An arginine on a helix of the bacterial large ribosomal subunit protein uL18 lay among the target residues contacted by a 120-residue nanobody. All structures and outcomes were computed rather than measured, with each effect derived by comparing predicted interfaces.

Target sequence: MSYKNENLSPRQYRQRRVRKKVRGTSERPRLCVFRSTNHIYVQAIDDETGVTLASASSREKGFEVPAAEGESADGRKIRAGAKVGEEIAKRLQEKGVGAVVFDRNGFLYHGRVKAVAQGARKGGLAF

Starting nanobody: QLQLQESGPGLVKPSETLSLTCTVSGGSDSSGGNYDSWIRQPPGKGLEWIGHIDSDGTTNYNPSLKNRVTISVDTSKNQFSLKLSSVTAADTAVYYCARIIYDSPNGYSRGQGTLVTVSS

Predicted starting complex, target first:
Amino acid sequence: MSYKNENLSPRQYRQRRVRKKVRGTSERPRLCVFRSTNHIYVQAIDDETGVTLASASSREKGFEVPAAEGESADGRKIRAGAKVGEEIAKRLQEKGVGAVVFDRNGFLYHGRVKAVAQGARKGGLAF
Amino acid sequence: QLQLQESGPGLVKPSETLSLTCTVSGGSDSSGGNYDSWIRQPPGKGLEWIGHIDSDGTTNYNPSLKNRVTISVDTSKNQFSLKLSSVTAADTAVYYCARIIYDSPNGYSRGQGTLVTVSS
């Protein structure tokens, strides 16, 4: 009995197929989001070459989002996501890239992931 | 189905103001709001964001262009407009209007584009 090479669950197979359909190019890279417990990361990937054109994260040196009065830790993480989104938009525009394909990377389009997208759009990226 | 159509002159003299209008038709209302955006692609280059206006009337402009850009909306005509002042040959590009739906992870609709040439 082998579960590893031919026996992906139907759900796992659908997830792999969906990820293959979200493809980036150098002119419209894939904006891929990863979140950990305390940080959020984004990469703009050209899937044809495998090159990351730009990246941003809340872990970068000097990155700060001061707590607002009465704000939860989760609210602060959401605002951090928005700031990461604005920064990746700036970095991509400096490279002449104005459009991306957003990749939720299997996360729900909510909270910090949505905040990254909204920050990137506020910064001028089209998707 | 949402459709966007750019209109305006295809030839503009240096130092004058480039003026384009986008007419939006079709589609459904978005309770989450949207950005109405102008972008351009100079010959042989990537897409450059010019600016956008959101549902509450707030504008954001590309800092490299901000002193020359005005984006406005006419809700009665379902239109939004771009004015880019003091143009030079560097402003020659294909200009696109677009609508971006806030609550969709990929909610971008773009017009077919219109070439604007800045030339004497």

Numbering runs sequentially along each chain and follows no antibody scheme. In the starting model, binder Y35, I100, Y102 and S104 gathered around that arginine, target R121. Other CDR3 residues reached target K114 and nearby loops, while framework W49 rested against target Q93, G123 and G124. Each round modified the best design so far, termed the reference, and was compared with it.

With Y35S in CDR1 and I100L in CDR3, the round 1 binder was predicted to bind far less avidly. Y35 had lain against target R121 and K122, and I100 against target R121 and A126. The variant could not be placed reliably. Serine probably offered too little surface to those long basic side chains, although the altered branching at position 100 may also have mattered.

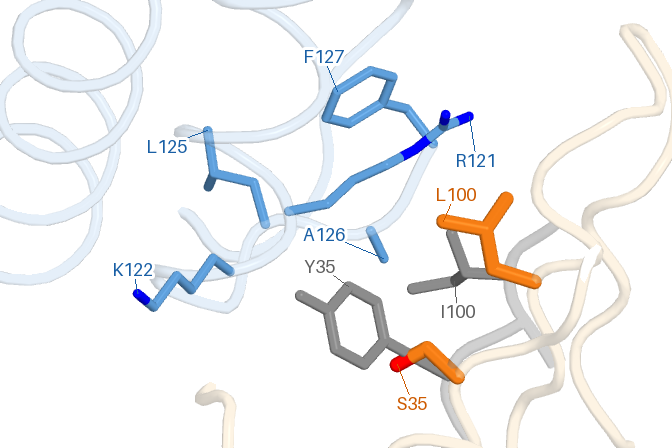
I100L and Y35S are overlaid on the earlier pose near target R121, K122 and A126, with old side chains gray, new ones orange and target residues blue. Only one of the repeated predictions is pictured each time, with dashes for its possible hydrogen bonds; a bond that most other predictions lack is treated as absent in the text.

When I101V and S104L were made in CDR3 in round 2, predicted binding fell sharply. I101 had only grazed target R121, while S104 had formed a backbone hydrogen bond to it. No dependable pose emerged. A bulky, nonpolar leucine may have disturbed the loop, but its effect was not isolated.

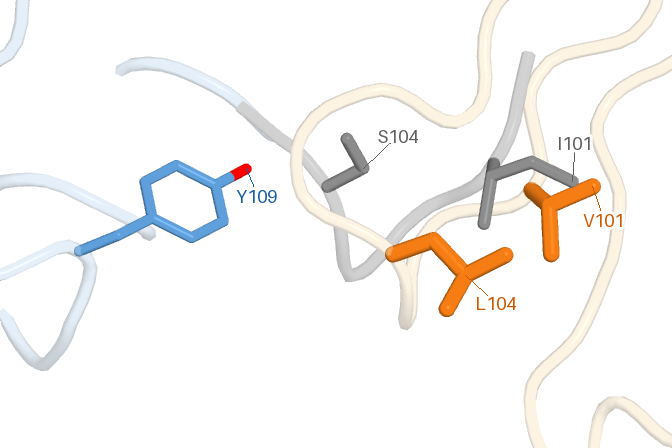
S104L and I101V are laid onto the earlier pose beside target Y109.

In round 3, D29I in CDR1, together with I101V and S104E, increased predicted affinity, and the variant became the reference. Position 29 made no steady target contact, V101 still grazed target R121, and E104 kept the backbone bond, so the contacts did not explain the gain. Tolerance of valine here suggested that leucine had been the liability in round 2.

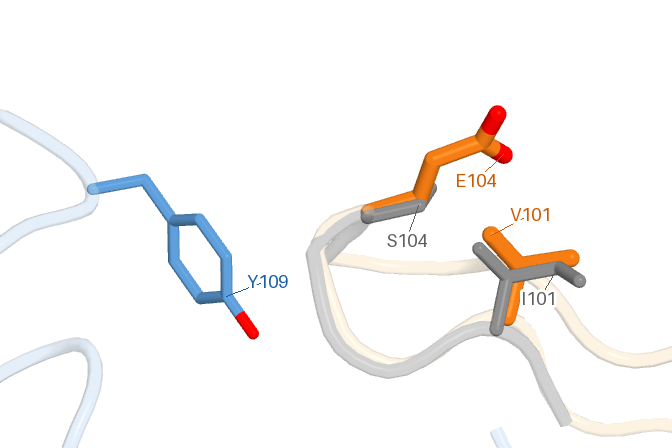
S104E and I101V are shown with target Y109.

The round 4 variant, H52D in CDR2 with I100E, showed a large loss in computed affinity. H52 had leaned on target K122, and I100 on target R121 and A126. The variant had no credible placement, suggesting that added negative charge could not replace close packing, even beside basic residues.

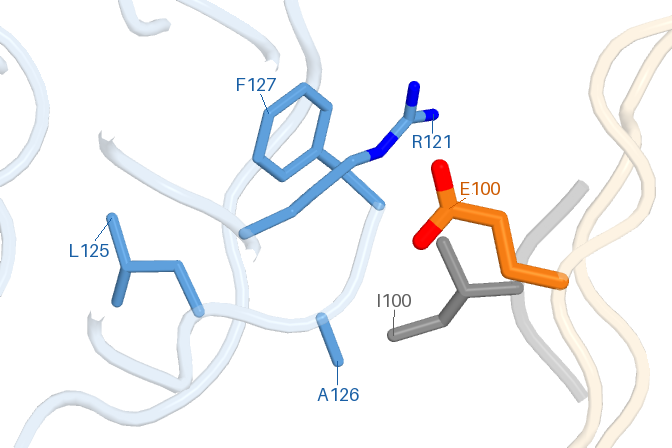
I100E is superimposed on the earlier pose near target R121, A126 and F127.

Against the reference, H52Q and N60L in CDR2 with E104F were predicted in round 5 to bind far worse. H52 and, marginally, N60 had touched target K122, while E104 had made a backbone bond to target R121. The new pose was uncertain. As in round 2, a large hydrophobic residue at position 104 accompanied a loss, though either CDR2 substitution could have contributed.

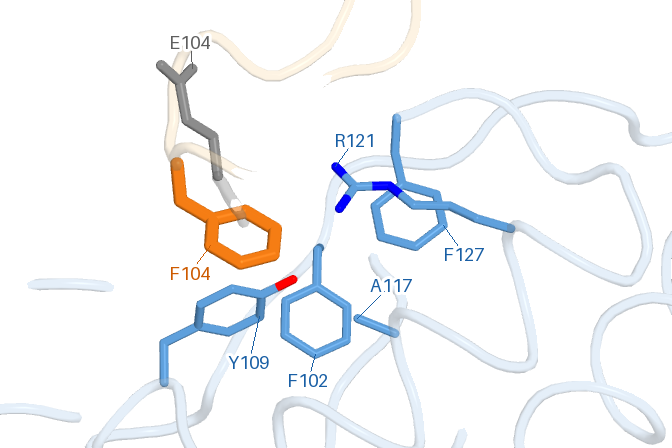
E104F is overlaid on the earlier pose among target F102, Y109, R121 and F127.

With D103R, P105I and Y108R in CDR3, the round 6 binder was expected to bind much less avidly. D103 had formed a salt bridge with target K114, P105 had rested on target Y109, and Y108 had covered target R28, A126 and F127. No reliable complex was obtained. The new arginines may have been repelled by K114 and R28, and removing proline may have loosened the loop.

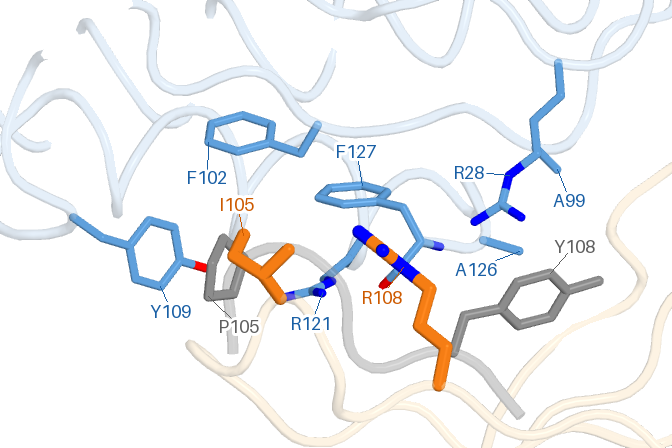
Y108R and P105I are laid onto the earlier pose near target R28, Y109, A126 and F127.

In round 7, D36W in CDR1 and the reversion V101I raised modelled affinity, and both were carried forward. Neither residue at position 36 touched the target consistently, and position 101 still only brushed target R121. The contacts offered no explanation, although better packing within the nanobody was a possibility.

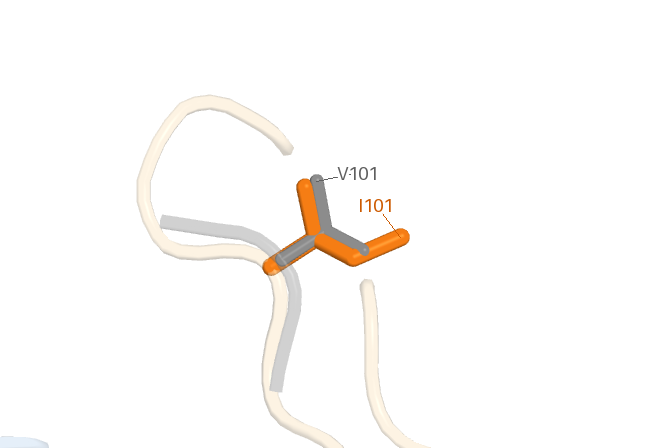
V101I is shown with no target residue close enough to be drawn.

Variant Y102F with N106F, both in CDR3, gave a large predicted loss of affinity in round 8. Binder position 102 exchanged its backbone bonds to target Y109 and R121 for one to Q118. N106 had packed against target F102 and hydrogen-bonded to its backbone, whereas phenylalanine, which lacks a polar side-chain group, only skimmed target F102 and R121. Binder G107 lost its backbone bond with target F127, and Y108 lost contact with target R28. New contacts from D103 to target K114 and Q118 apparently did not compensate.

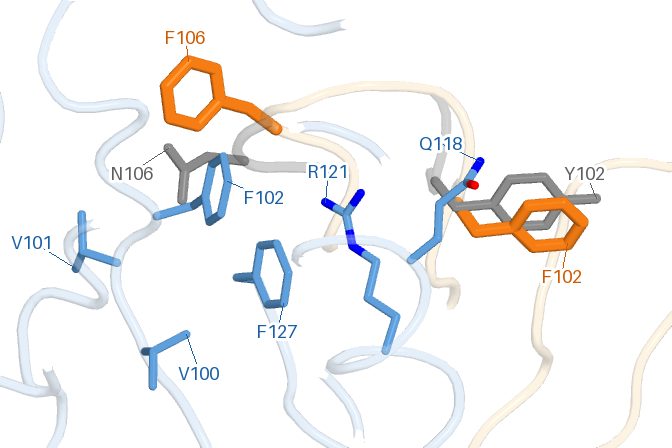
Binder N106F and Y102F are shown with target F102, Q118, R121 and F127.

When I100L and P105N were introduced in round 9, computed binding dropped steeply. I100 had fitted against target R121 and A126, and P105 against target Y109, but their replacements could not be located with confidence. Both original residues restrict backbone motion, so the loop may have lost shape as well as packing.

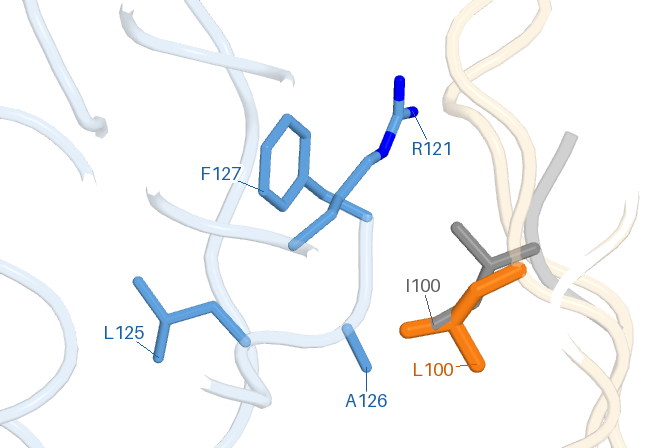
I100L is overlaid on the earlier pose near target R121, A126 and F127.

Relative to the reference, H52F, N60I and E104T were modelled in round 10 as binding far worse. The CDR2 pair had bordered target K122, and E104 had made backbone bonds to target Y109 and R121. The model settled on no clear pose. Lost polarity near the lysine or a branched side chain at position 104 could each have been responsible.

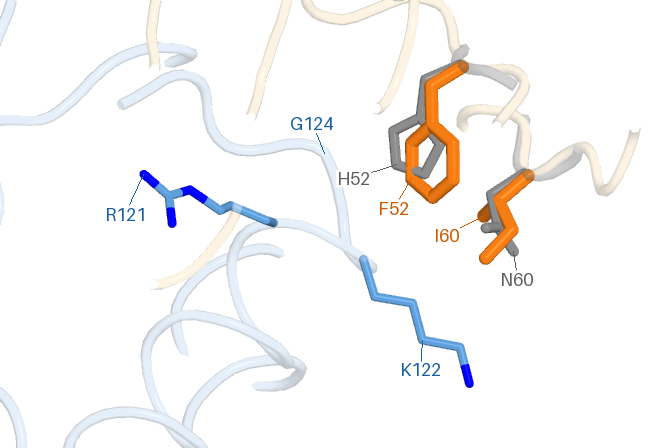
H52F and N60I are superimposed on the earlier pose beside target R121, K122 and G124.

With H52W and N60W, the round 11 binder was predicted to hold the target far less tightly. It adopted a different pose in which both positions left target K122, with W52 meeting target A126 and W60 meeting target Q93, G98 and G124. Two indole rings were probably too bulky for the original arrangement.

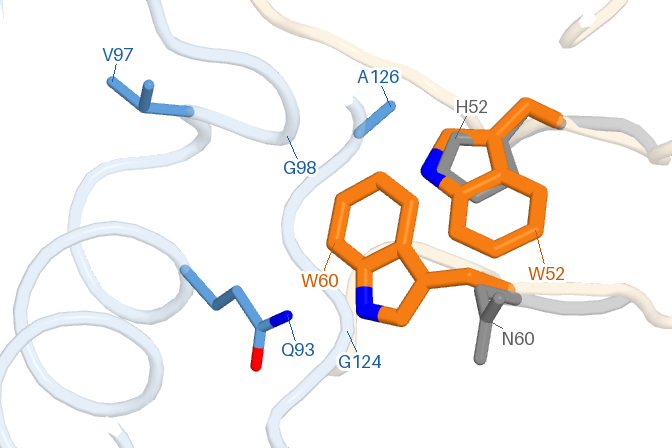
N60W and H52W are shown near target Q93, G98, G124 and A126, with the old binder laid onto the new pose.

When Y35F, N60F and Y108L were combined in round 12, predicted binding declined greatly. F35 kept target R121 but lost K122, and L108 kept target A126 and F127 but lost R28. F60 now lay against K122, while binder H52 gave up that contact and hydrogen-bonded to the R121 backbone. The longer reach of the tyrosines may have mattered, but the rearrangement in CDR2 was another plausible cause.

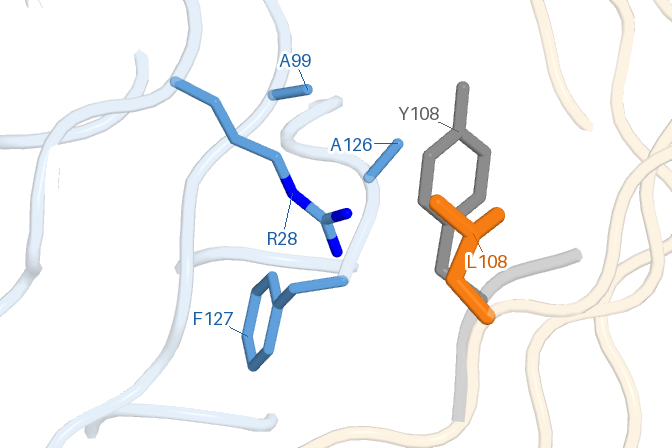
Y108L is shown with target R28, A99, A126 and F127.

In round 13, the Y102V and D103L substitutions greatly decreased computed affinity. Y102 had made backbone bonds to target Y109 and R121, and D103 had paired with target K114. The variant's position was unresolved. Leucine cannot form that salt bridge, and valine may have strained the neighbouring backbone.

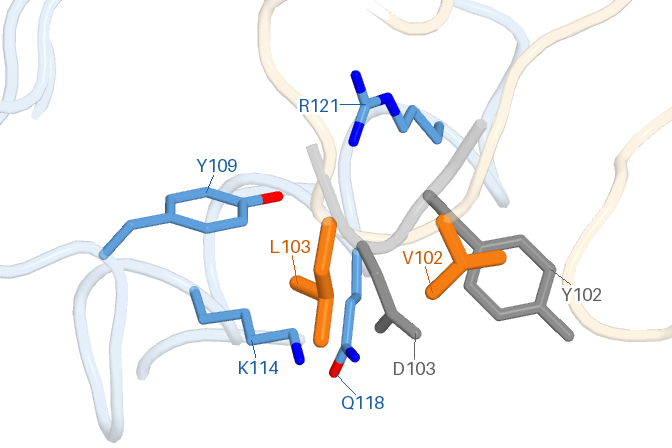
Y102V and D103L are laid onto the earlier pose near target Y109, K114, Q118 and R121.

The round 14 variant, H52Y with I100W, registered a large loss in predicted affinity. Larger rings replaced the side chains that had met target K122, R121 and A126, and no trustworthy pose remained. Crowding was a likely reason, but could not be assigned to either position.

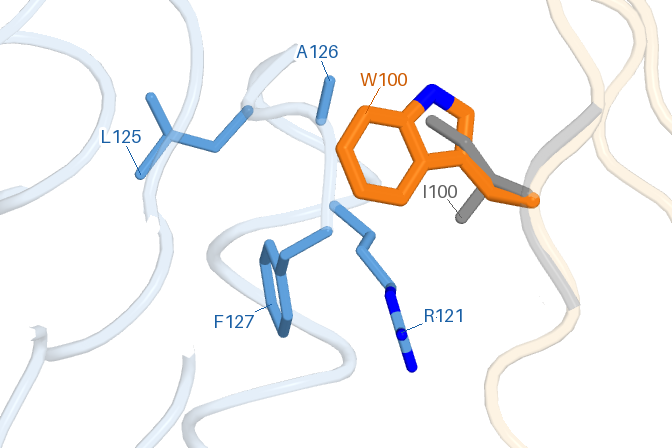
I100W is overlaid on the earlier pose near target R121, L125, A126 and F127.

Compared with the reference, Y102Q with the reversion E104S was predicted in round 15 to bind better, and both were kept. Q102 preserved the backbone bonds to target Y109 and R121, indicating that they needed no aromatic ring. S104 kept the bond to R121 but not that to Y109. These contacts did not account for the improvement.

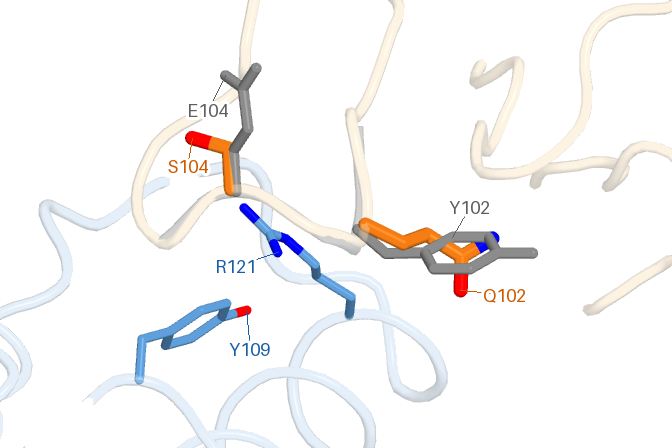
Y102Q and E104S are shown with target Y109 and R121.

The round 15 design was the best overall. It differed from the start by D29I, D36W and Y102Q, had a confidently modelled interface, and was predicted to bind far better than the starting nanobody.

Final nanobody: QLQLQESGPGLVKPSETLSLTCTVSGGSISSGGNYWSWIRQPPGKGLEWIGHIDSDGTTNYNPSLKNRVTISVDTSKNQFSLKLSSVTAADTAVYYCARIIQDSPNGYSRGQGTLVTVSS

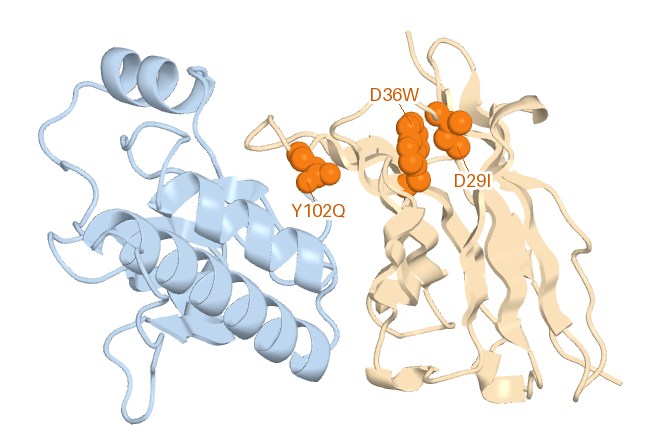
The whole final complex is shown with the target pale blue, the binder pale orange and the side chains that differ from the start as orange spheres.

Overall, the predictions favored a CDR3 whose backbone bonded to target R121 through positions 101, 102 and 104, to target Y109 through 102, and to target F127 through G107. Glutamine or tyrosine suited binder position 102, and serine or glutamate suited 104. The favored side chains were isoleucine at 100 against target R121 and A126, aspartate at 103 opposite K114, proline at 105 on Y109, asparagine at 106 for the target F102 backbone, and tyrosine at 108 across R28, A126 and F127. Outside CDR3, binder Y35 and H52 covered target K122, and W49 covered G123 and G124. Hydrophobic residues at binder positions 29 and 36 accompanied gains without steady target contact.

Because substitutions always came in groups, individual preferences remained inferences. With that limit, the predictions argued against replacing binder H52 or I100, shrinking Y35 or Y108, removing the charge at 103, the proline at 105 or the amide at 106, and placing large hydrophobic side chains at 60 or 104.